Researcher: The target is a ribbon-helix-helix protein with a CopG domain, and the binder is a nanobody.

Target sequence: MPSRDYPDIRKARGTRSKEMVLLSARVETPLWDYVRTLALETRKSKQDIIAEALMLHRTAHEGGGK

Starting nanobody: QVQLQESGGGLVQAGGSLRLSCTTSGFTENIRVLSWFRQAPGEEREFVGAIGLRGGFTYYADSVKGRFTISRDNAKNTFYLQMNSLKTEDTAVYYCAALASDRDSNGNPVLPRYWGQGTQVTVSS

In silico complex, binder last:
């Protein structure tokens, strides 16, 4: 009989990946203030602001040929 | 399926202005970024600028910053590239592209990119 209480995640490789993942990073304080202030002014979530910034950067980087 | 069609290209003298249009069809609320690229003969395709469709943020290549502006017609599925103070080095085929949010056949999130056919801009000295 198995002695442990949680499933072996290696056996779950065929299952669907998570919809969302937590992205953690330290940023300089003025950048944090920018994101917080922009979220308040536009009434958008910080998540939406960060995701869009990353999508814009990806668009520029992938198409820039560099 | 998302489809993009550029229009408004043509011949313009240096220092002049031109506005390109990108009309989207088959489009859903799933488009996240609309962008413009350009390609001169014998060169790699170059990023020009982009707009985020949830936040409205814009980002431009340094070579066009201050001269080009991306905008959206709120009443239509149309995006614009306003090009001012045109230079001969702006001569290229201009493309619009869209980054969408979608799912593959297994239901996993993906961000596919769609391209228009391009429109020619020629800036004469």
């Amino acid at each position: 009989m198995p002695s442990r209480d949680y499933p072996d995640i290696r056996k779950a490789r065929g299952t669907r990946s998570k919809e969302m993942v937590l992205l953690s990073a330290r940023v300089e304080t003025p950048l944090w203030d920018y994101v917080r202030t922009l979220a308040l002014e536009t009434r958008k979530s910080k998540q939406d602001i960060i995701a869009e910034a990353l999508m814009l950067h990806r668009t520029a980087h992938e198409g820039g040929g560099k | 399926q998302v489809q993009l069609q550029e229009s408004g290209g043509g011949l313009v003298q240096a220092g002049g202005s031109l506005r390109l249009s990108c009309t989207t069809s088959g489009f859903t609320e799933n488009i996240r970024v609309l962008s413009w690229f350009r390609q001169a003969p014998g060169e790699e395709r170059e990023f020009v600028g982009a707009i985020g469709l949830r936040g409205g943020f814009t980002y431009y290549a340094d070579s066009v910053k201050g001269r080009f502006t991306i905008s959206r017609d709120n009443a239509k599925n149309t995006f614009y590239l306003q090009m001012n103070s045109l230079k001969t080095e702006d001569t290229a085929v201009y493309y619009c592209a869209a980054l969408a949010s979608d799912r593959d056949s297994n239901g996993n999130p993906v961000l596919p990119r769609y391209w228009g056919q391009g429109t020619q801009v020629t800036v004469s000295s």

Where do they meet?

Modeller: Mostly on the target's helices. With each chain numbered sequentially, the nanobody's CDR2 backbone hydrogen-bonds to target E52. Binder R32, V33, L99 and L111 gather around target M55, framework residues F37 and F47 rest on target T59, and CDR3 reaches target E19 in a loop. All structures and outcomes here are computed predictions, not laboratory measurements.

Researcher: What do L53T and F57L do in CDR2?

Modeller: Predicted affinity is much higher, making this variant the current lead. T53 keeps the backbone hydrogen bond to target E52. Where F57 lay against target L38, L57 also reaches E52, A53 and L56 and forms a backbone hydrogen bond to E52. Binder Y59 gains target H61. Leucine probably fits this helical surface better than a rigid ring, though the two mutations aren't separated.

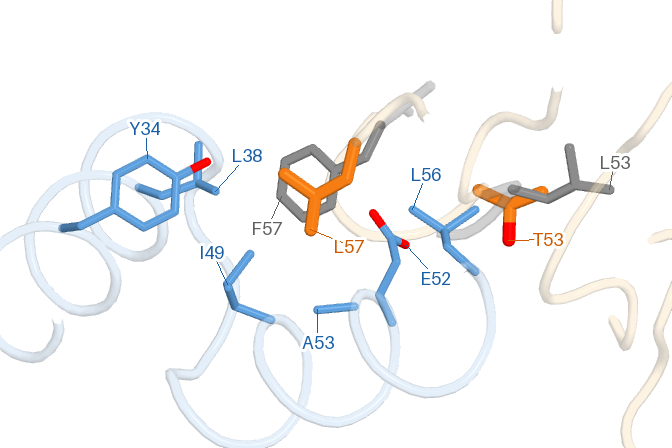
F57L and L53T, with old side chains gray and new ones orange, near target L38, E52, A53 and L56 in blue. In every panel, a dashed line is a polar contact in that particular model; a bond that most other predictions lack is treated as absent in the text.

Researcher: What about L57F with P109Y in CDR3?

Modeller: That pair has far lower predicted affinity than the current lead. P109 only grazed target K18, whereas Y109 lies against K18, E19 and M20 and bonds backbone to backbone with S17. But F57 gives up target A53 and L56, and binder Y59 loses H61. The added loop contacts apparently cannot make up for poorer helix packing.

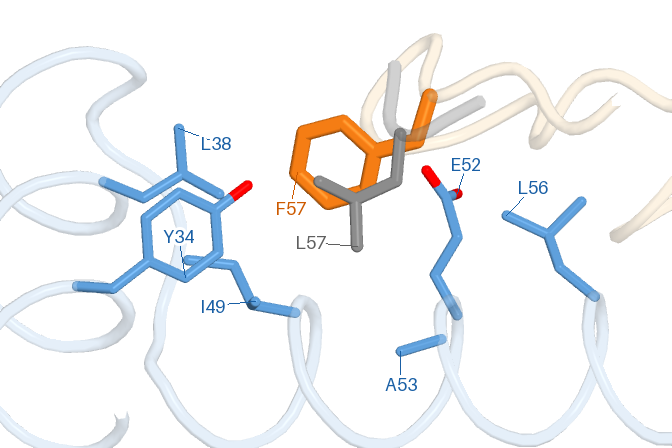
L57F beside target L38, E52, A53 and L56.

Researcher: And S35Q in CDR1, G52P in CDR2 and R113T in CDR3?

Modeller: Predicted affinity drops sharply, and the variant has no reliable placement. In the current lead, S35 brushes target T59, G52 brushes E52 and L56, and R113 hydrogen-bonds to the backbone of G63. Proline might distort CDR2, or glutamine might crowd the interface, but the cause is unresolved.

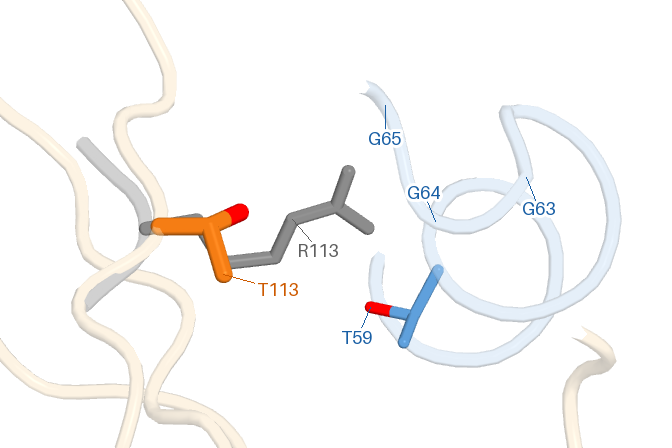
R113T laid onto the earlier pose, near target T59, G63 and G64.

Researcher: How do L111Q and R113Y fare in CDR3?

Modeller: They leave predicted affinity about the same, so neither is kept. Position 111 trades packing against target M55 and R58 for a hydrogen bond to R58, and position 113 moves its hydrogen bond from target G63 to E62. Binder W115 gains target G63, while R45 loses G64 and Y59 loses H61. The exchanges seem to cancel.

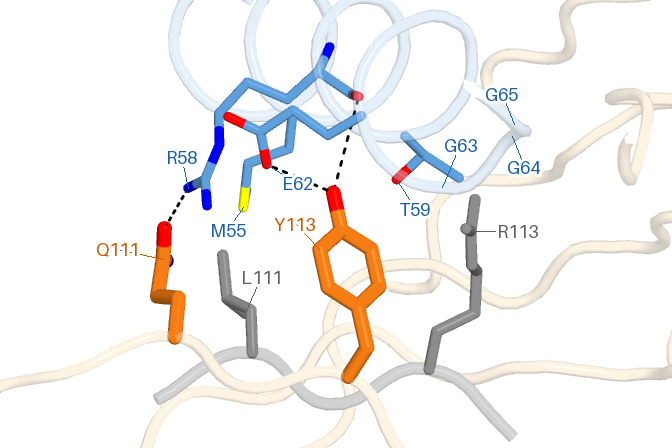
L111Q and R113Y with target M55, R58, E62 and G63.

Researcher: What happens with S35F, L57I and R113N?

Modeller: Predicted affinity is much lower, with no trustworthy pose to read new contacts from. The mutations replace the small serine near target T59, the leucine against L38 and A53, and the arginine bonded to G63. A ring may be too large at 35, or isoleucine's branching may be awkward at 57.

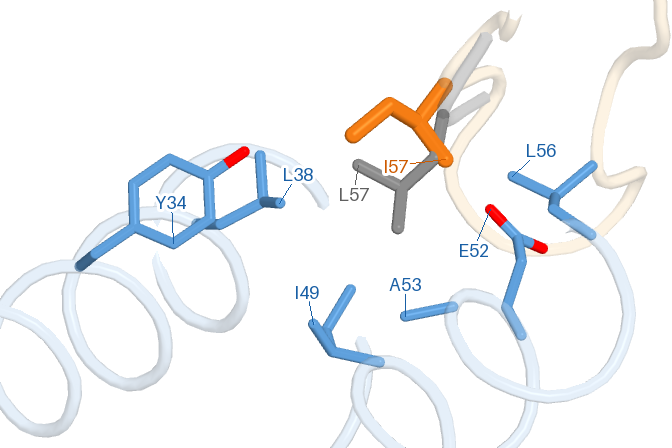
L57I placed on the earlier pose among target L38, E52, A53 and L56.

Researcher: What of G55V in CDR2, together with P109R and R113D?

Modeller: This variant has higher predicted affinity and becomes the current lead. G55 offered only a backbone hydrogen bond to target E52. V55 keeps it and nestles against T42, K44, D48, I49 and E52. Positions 109 and 113 let go of target K18 and G63. As the pose shifts, binder R54 swaps its salt bridge with target D48 for a backbone hydrogen bond to K44, R45 loses G64, and L99 loses M55. Valine plausibly helps by covering I49 and the carbon-rich parts of its polar neighbours, although its effect isn't isolated.

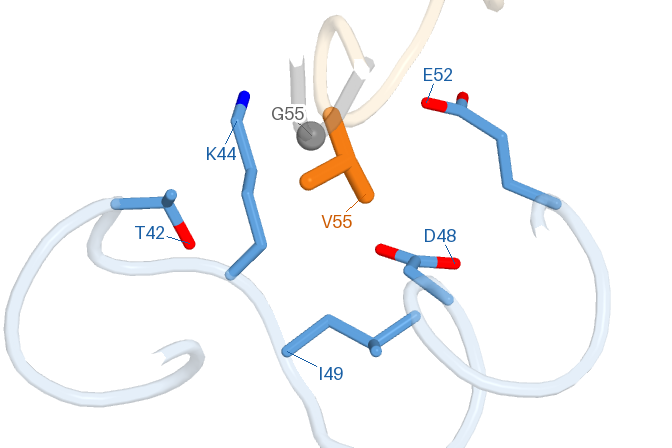
G55V among target T42, K44, D48, I49 and E52.

Researcher: From there, what do V55M and R109F give?

Modeller: There is no real change in predicted affinity, and the current lead stays. M55 retains valine's contacts and adds target L38. F109, unlike the arginine, hydrogen-bonds to target S17 and leans on K18. In the shifted pose, binder L99 regains target M55, but R54 loses K44 and Y59 loses L56. Methionine appears tolerated, and the extra contacts bring no net benefit.

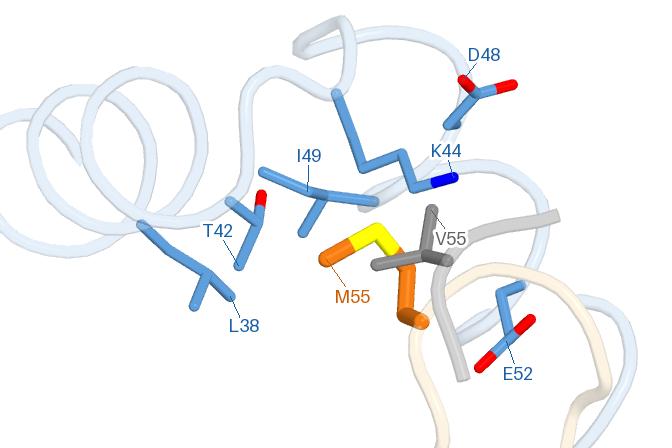
V55M with target L38, T42, K44 and I49.

Researcher: And V55Y with Y59M, both in CDR2?

Modeller: Predicted affinity falls a long way, and no dependable pose emerges. Tyrosine may be too bulky for valine's place by target T42 and I49. The variant also removes the ring that lay against target L56, A60 and H61, so either mutation could be responsible.

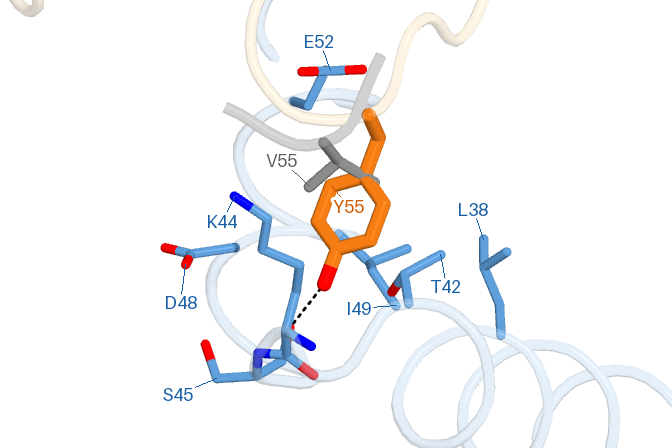
V55Y near target T42, K44, D48 and I49.

Researcher: How about Y59L, paired with N108Y in CDR3?

Modeller: The variant is about level in predicted affinity and isn't carried forward. L59 holds target L56 but loses A60 and H61. Y108 skims target E62, where asparagine had no stable partner. Binder R54 recovers its salt bridge to target D48, while T53 loses its bond to E52. In this setting, a ring at 59 seems dispensable.

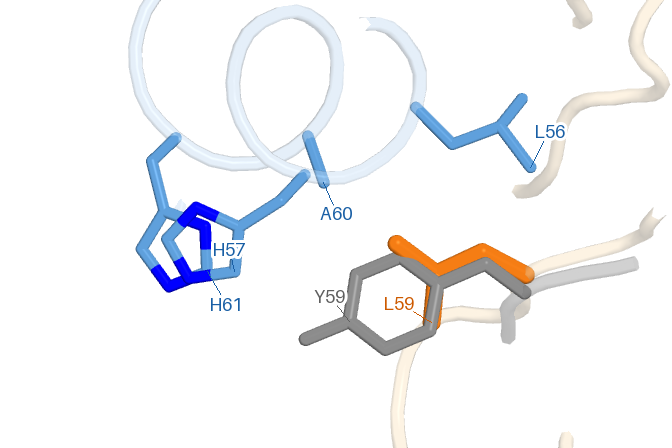
Y59L beside target L56, A60 and H61.

Researcher: What follows from V33Y in CDR1 and R54Y in CDR2?

Modeller: Lower predicted affinity. Y33 keeps valine's contacts with target M55, L56 and T59 and adds a hydrogen bond to T59. Y54 lies against target K44 and D48, retaining the backbone bond to E52 but not to K44. The pose moves: binder L57 gains target I49, but F37 leaves T59 and T53 loses its E52 bond. The rings may be displacing their neighbours.

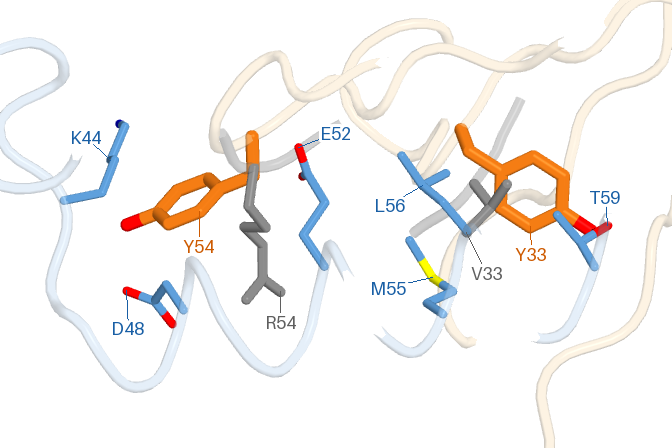
V33Y and R54Y with target K44, D48, M55 and T59.

Researcher: Suppose V55G and L57F restore those starting residues?

Modeller: Predicted affinity is then far lower, and the nanobody's position is uncertain. Glycine removes the side chain that met target T42 and I49, and phenylalanine replaces the leucine against L38, E52 and A53. That fits the idea that aliphatic packing anchors CDR2.

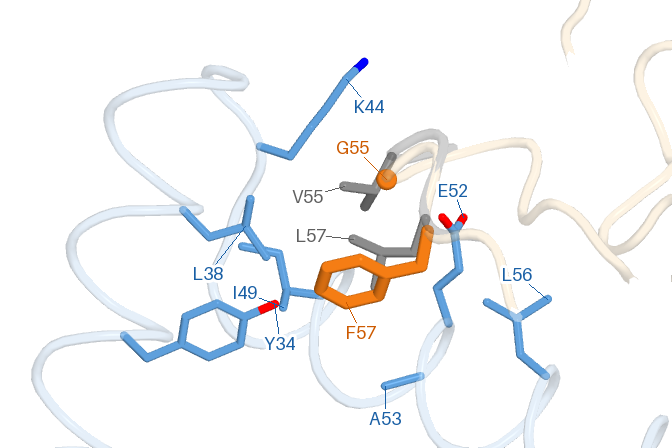
V55G and L57F laid onto the earlier pose, with target L38, K44, I49 and E52.

Researcher: What do D104G and S105L do in CDR3?

Modeller: Predicted affinity holds steady, so the current lead stands. Neither original residue has a lasting target contact. G104 makes none either, and L105 only grazes target R58, suggesting that these positions contribute little.

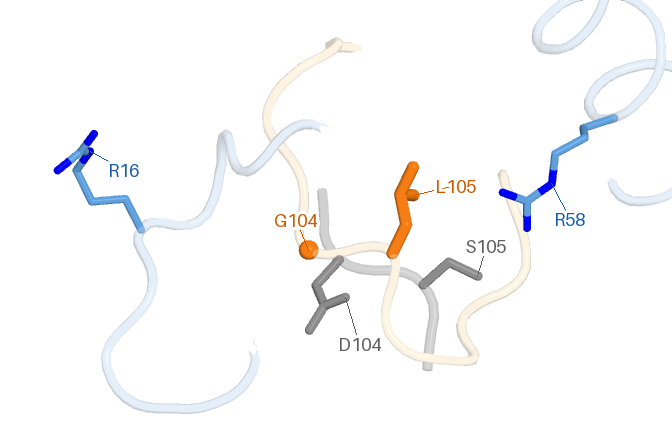
D104G and S105L with target R16 and R58.

Researcher: And R109H with P112K, in the same loop?

Modeller: Predicted affinity rises, and both mutations join the current lead. H109 lightly meets target E19, where arginine had no stable contact, while K112 loses proline's faint touch on G63. The pose shifts and binder R103 forms a salt bridge with target E19. The mutated residues' own contacts don't explain the gain, which may come from repositioning CDR3.

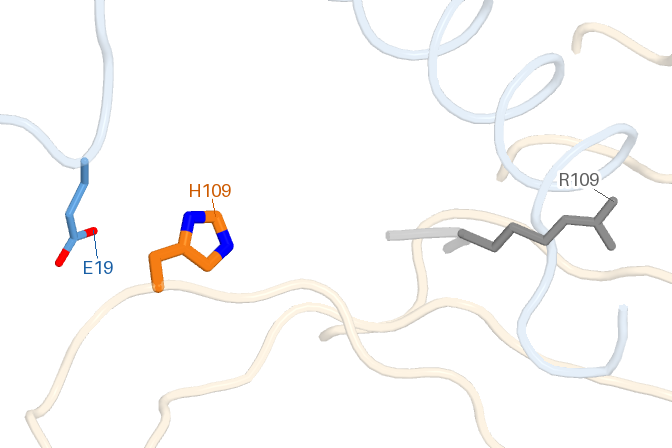
R109H near target E19, with the old binder laid onto the new pose.

Researcher: What about the CDR3 mutations R103W and N106T?

Modeller: Predicted affinity is essentially unchanged, and they aren't retained. W103 exchanges the salt bridge to target E19 for packing against R16 and K18, and T106 loses a glancing contact with R16. Tryptophan lying along those long side chains may compensate, so the salt bridge doesn't look essential.

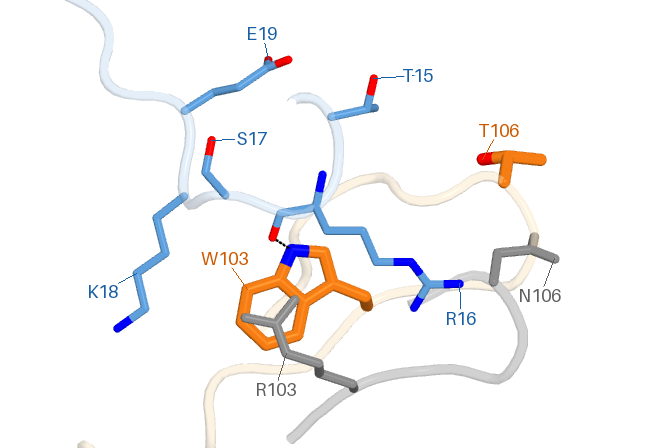
R103W and N106T beside target R16, K18 and E19.

Researcher: How does CDR2 respond to V55P and Y59N?

Modeller: Predicted affinity goes down. P55 still meets target T42, K44, I49 and E52, but loses D48 and the backbone bond to E52, as expected for a residue without an amide hydrogen. N59 merely skims target L56 and A60, where tyrosine rested on A60. Binder R54 gains packing with target D48 but loses its K44 bond and sits near that like charge. Binder L57 loses target A53, and F37 replaces W115 against G64. Either mutation could contribute.

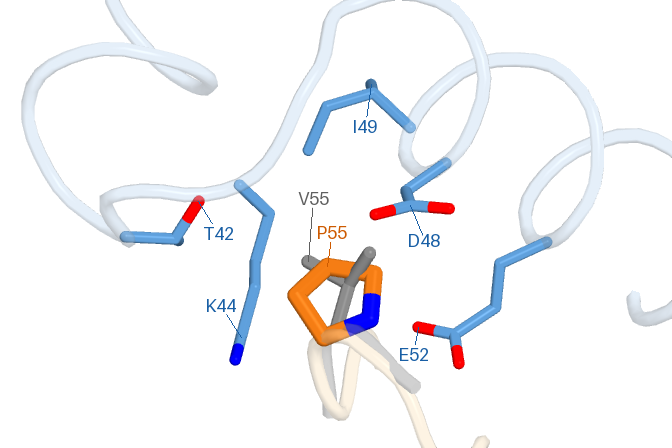
V55P among target T42, K44, I49 and E52.

Researcher: And V33Y combined with V55E?

Modeller: The result is much lower predicted affinity, without a credible pose. Glutamate would put a negative charge where valine sits beside target D48 and E52, probably causing repulsion. Tyrosine may also crowd the place V33 occupies against target M55, L56 and T59.

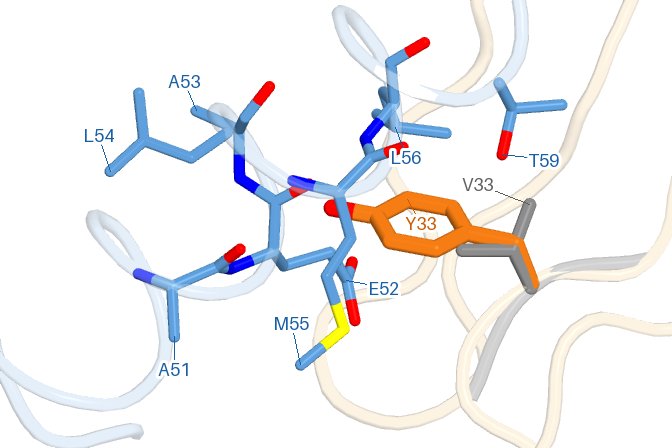
V33Y placed on the earlier pose near target M55, L56 and T59.

Researcher: Which design comes out best overall?

Modeller: The one carrying L53T, G55V, F57L, P109H, P112K and R113D. Its predicted affinity is far higher than the starting nanobody's, and its interface is modelled with moderate confidence.

Final sequence: QVQLQESGGGLVQAGGSLRLSCTTSGFTENIRVLSWFRQAPGEEREFVGAIGTRVGLTYYADSVKGRFTISRDNAKNTFYLQMNSLKTEDTAVYYCAALASDRDSNGNHVLKDYWGQGTQVTVSS

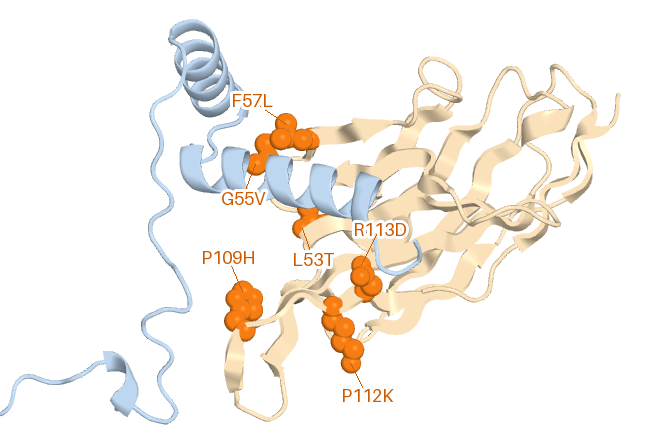
The final complex, with the target pale blue, the binder pale orange and side chains that differ from the start as orange spheres.

Researcher: So what does this target want from a binder?

Modeller: The predictions favor a CDR2 whose backbone, from 53 to 57, hydrogen-bonds to target E52, supported by aliphatic side chains: valine or methionine at 55 against target T42, K44 and I49, and leucine at 57 against L38 and A53. Binder V33, F37, F47 and L99 provide hydrophobic cover from target M55 to A60, with tyrosine or leucine accepted at 59. CDR3 is more permissive, and extra contacts with the target's loop around K18 don't reliably raise predicted affinity.

Because the mutations come in groups, the warnings are inferences. The predictions disfavor phenylalanine at binder position 57, tyrosine at 33, and glycine, proline, tyrosine or glutamate at 55. Larger residues at 35, proline at 52, tyrosine at 54, isoleucine at 57 and asparagine or methionine at 59 also deserve caution.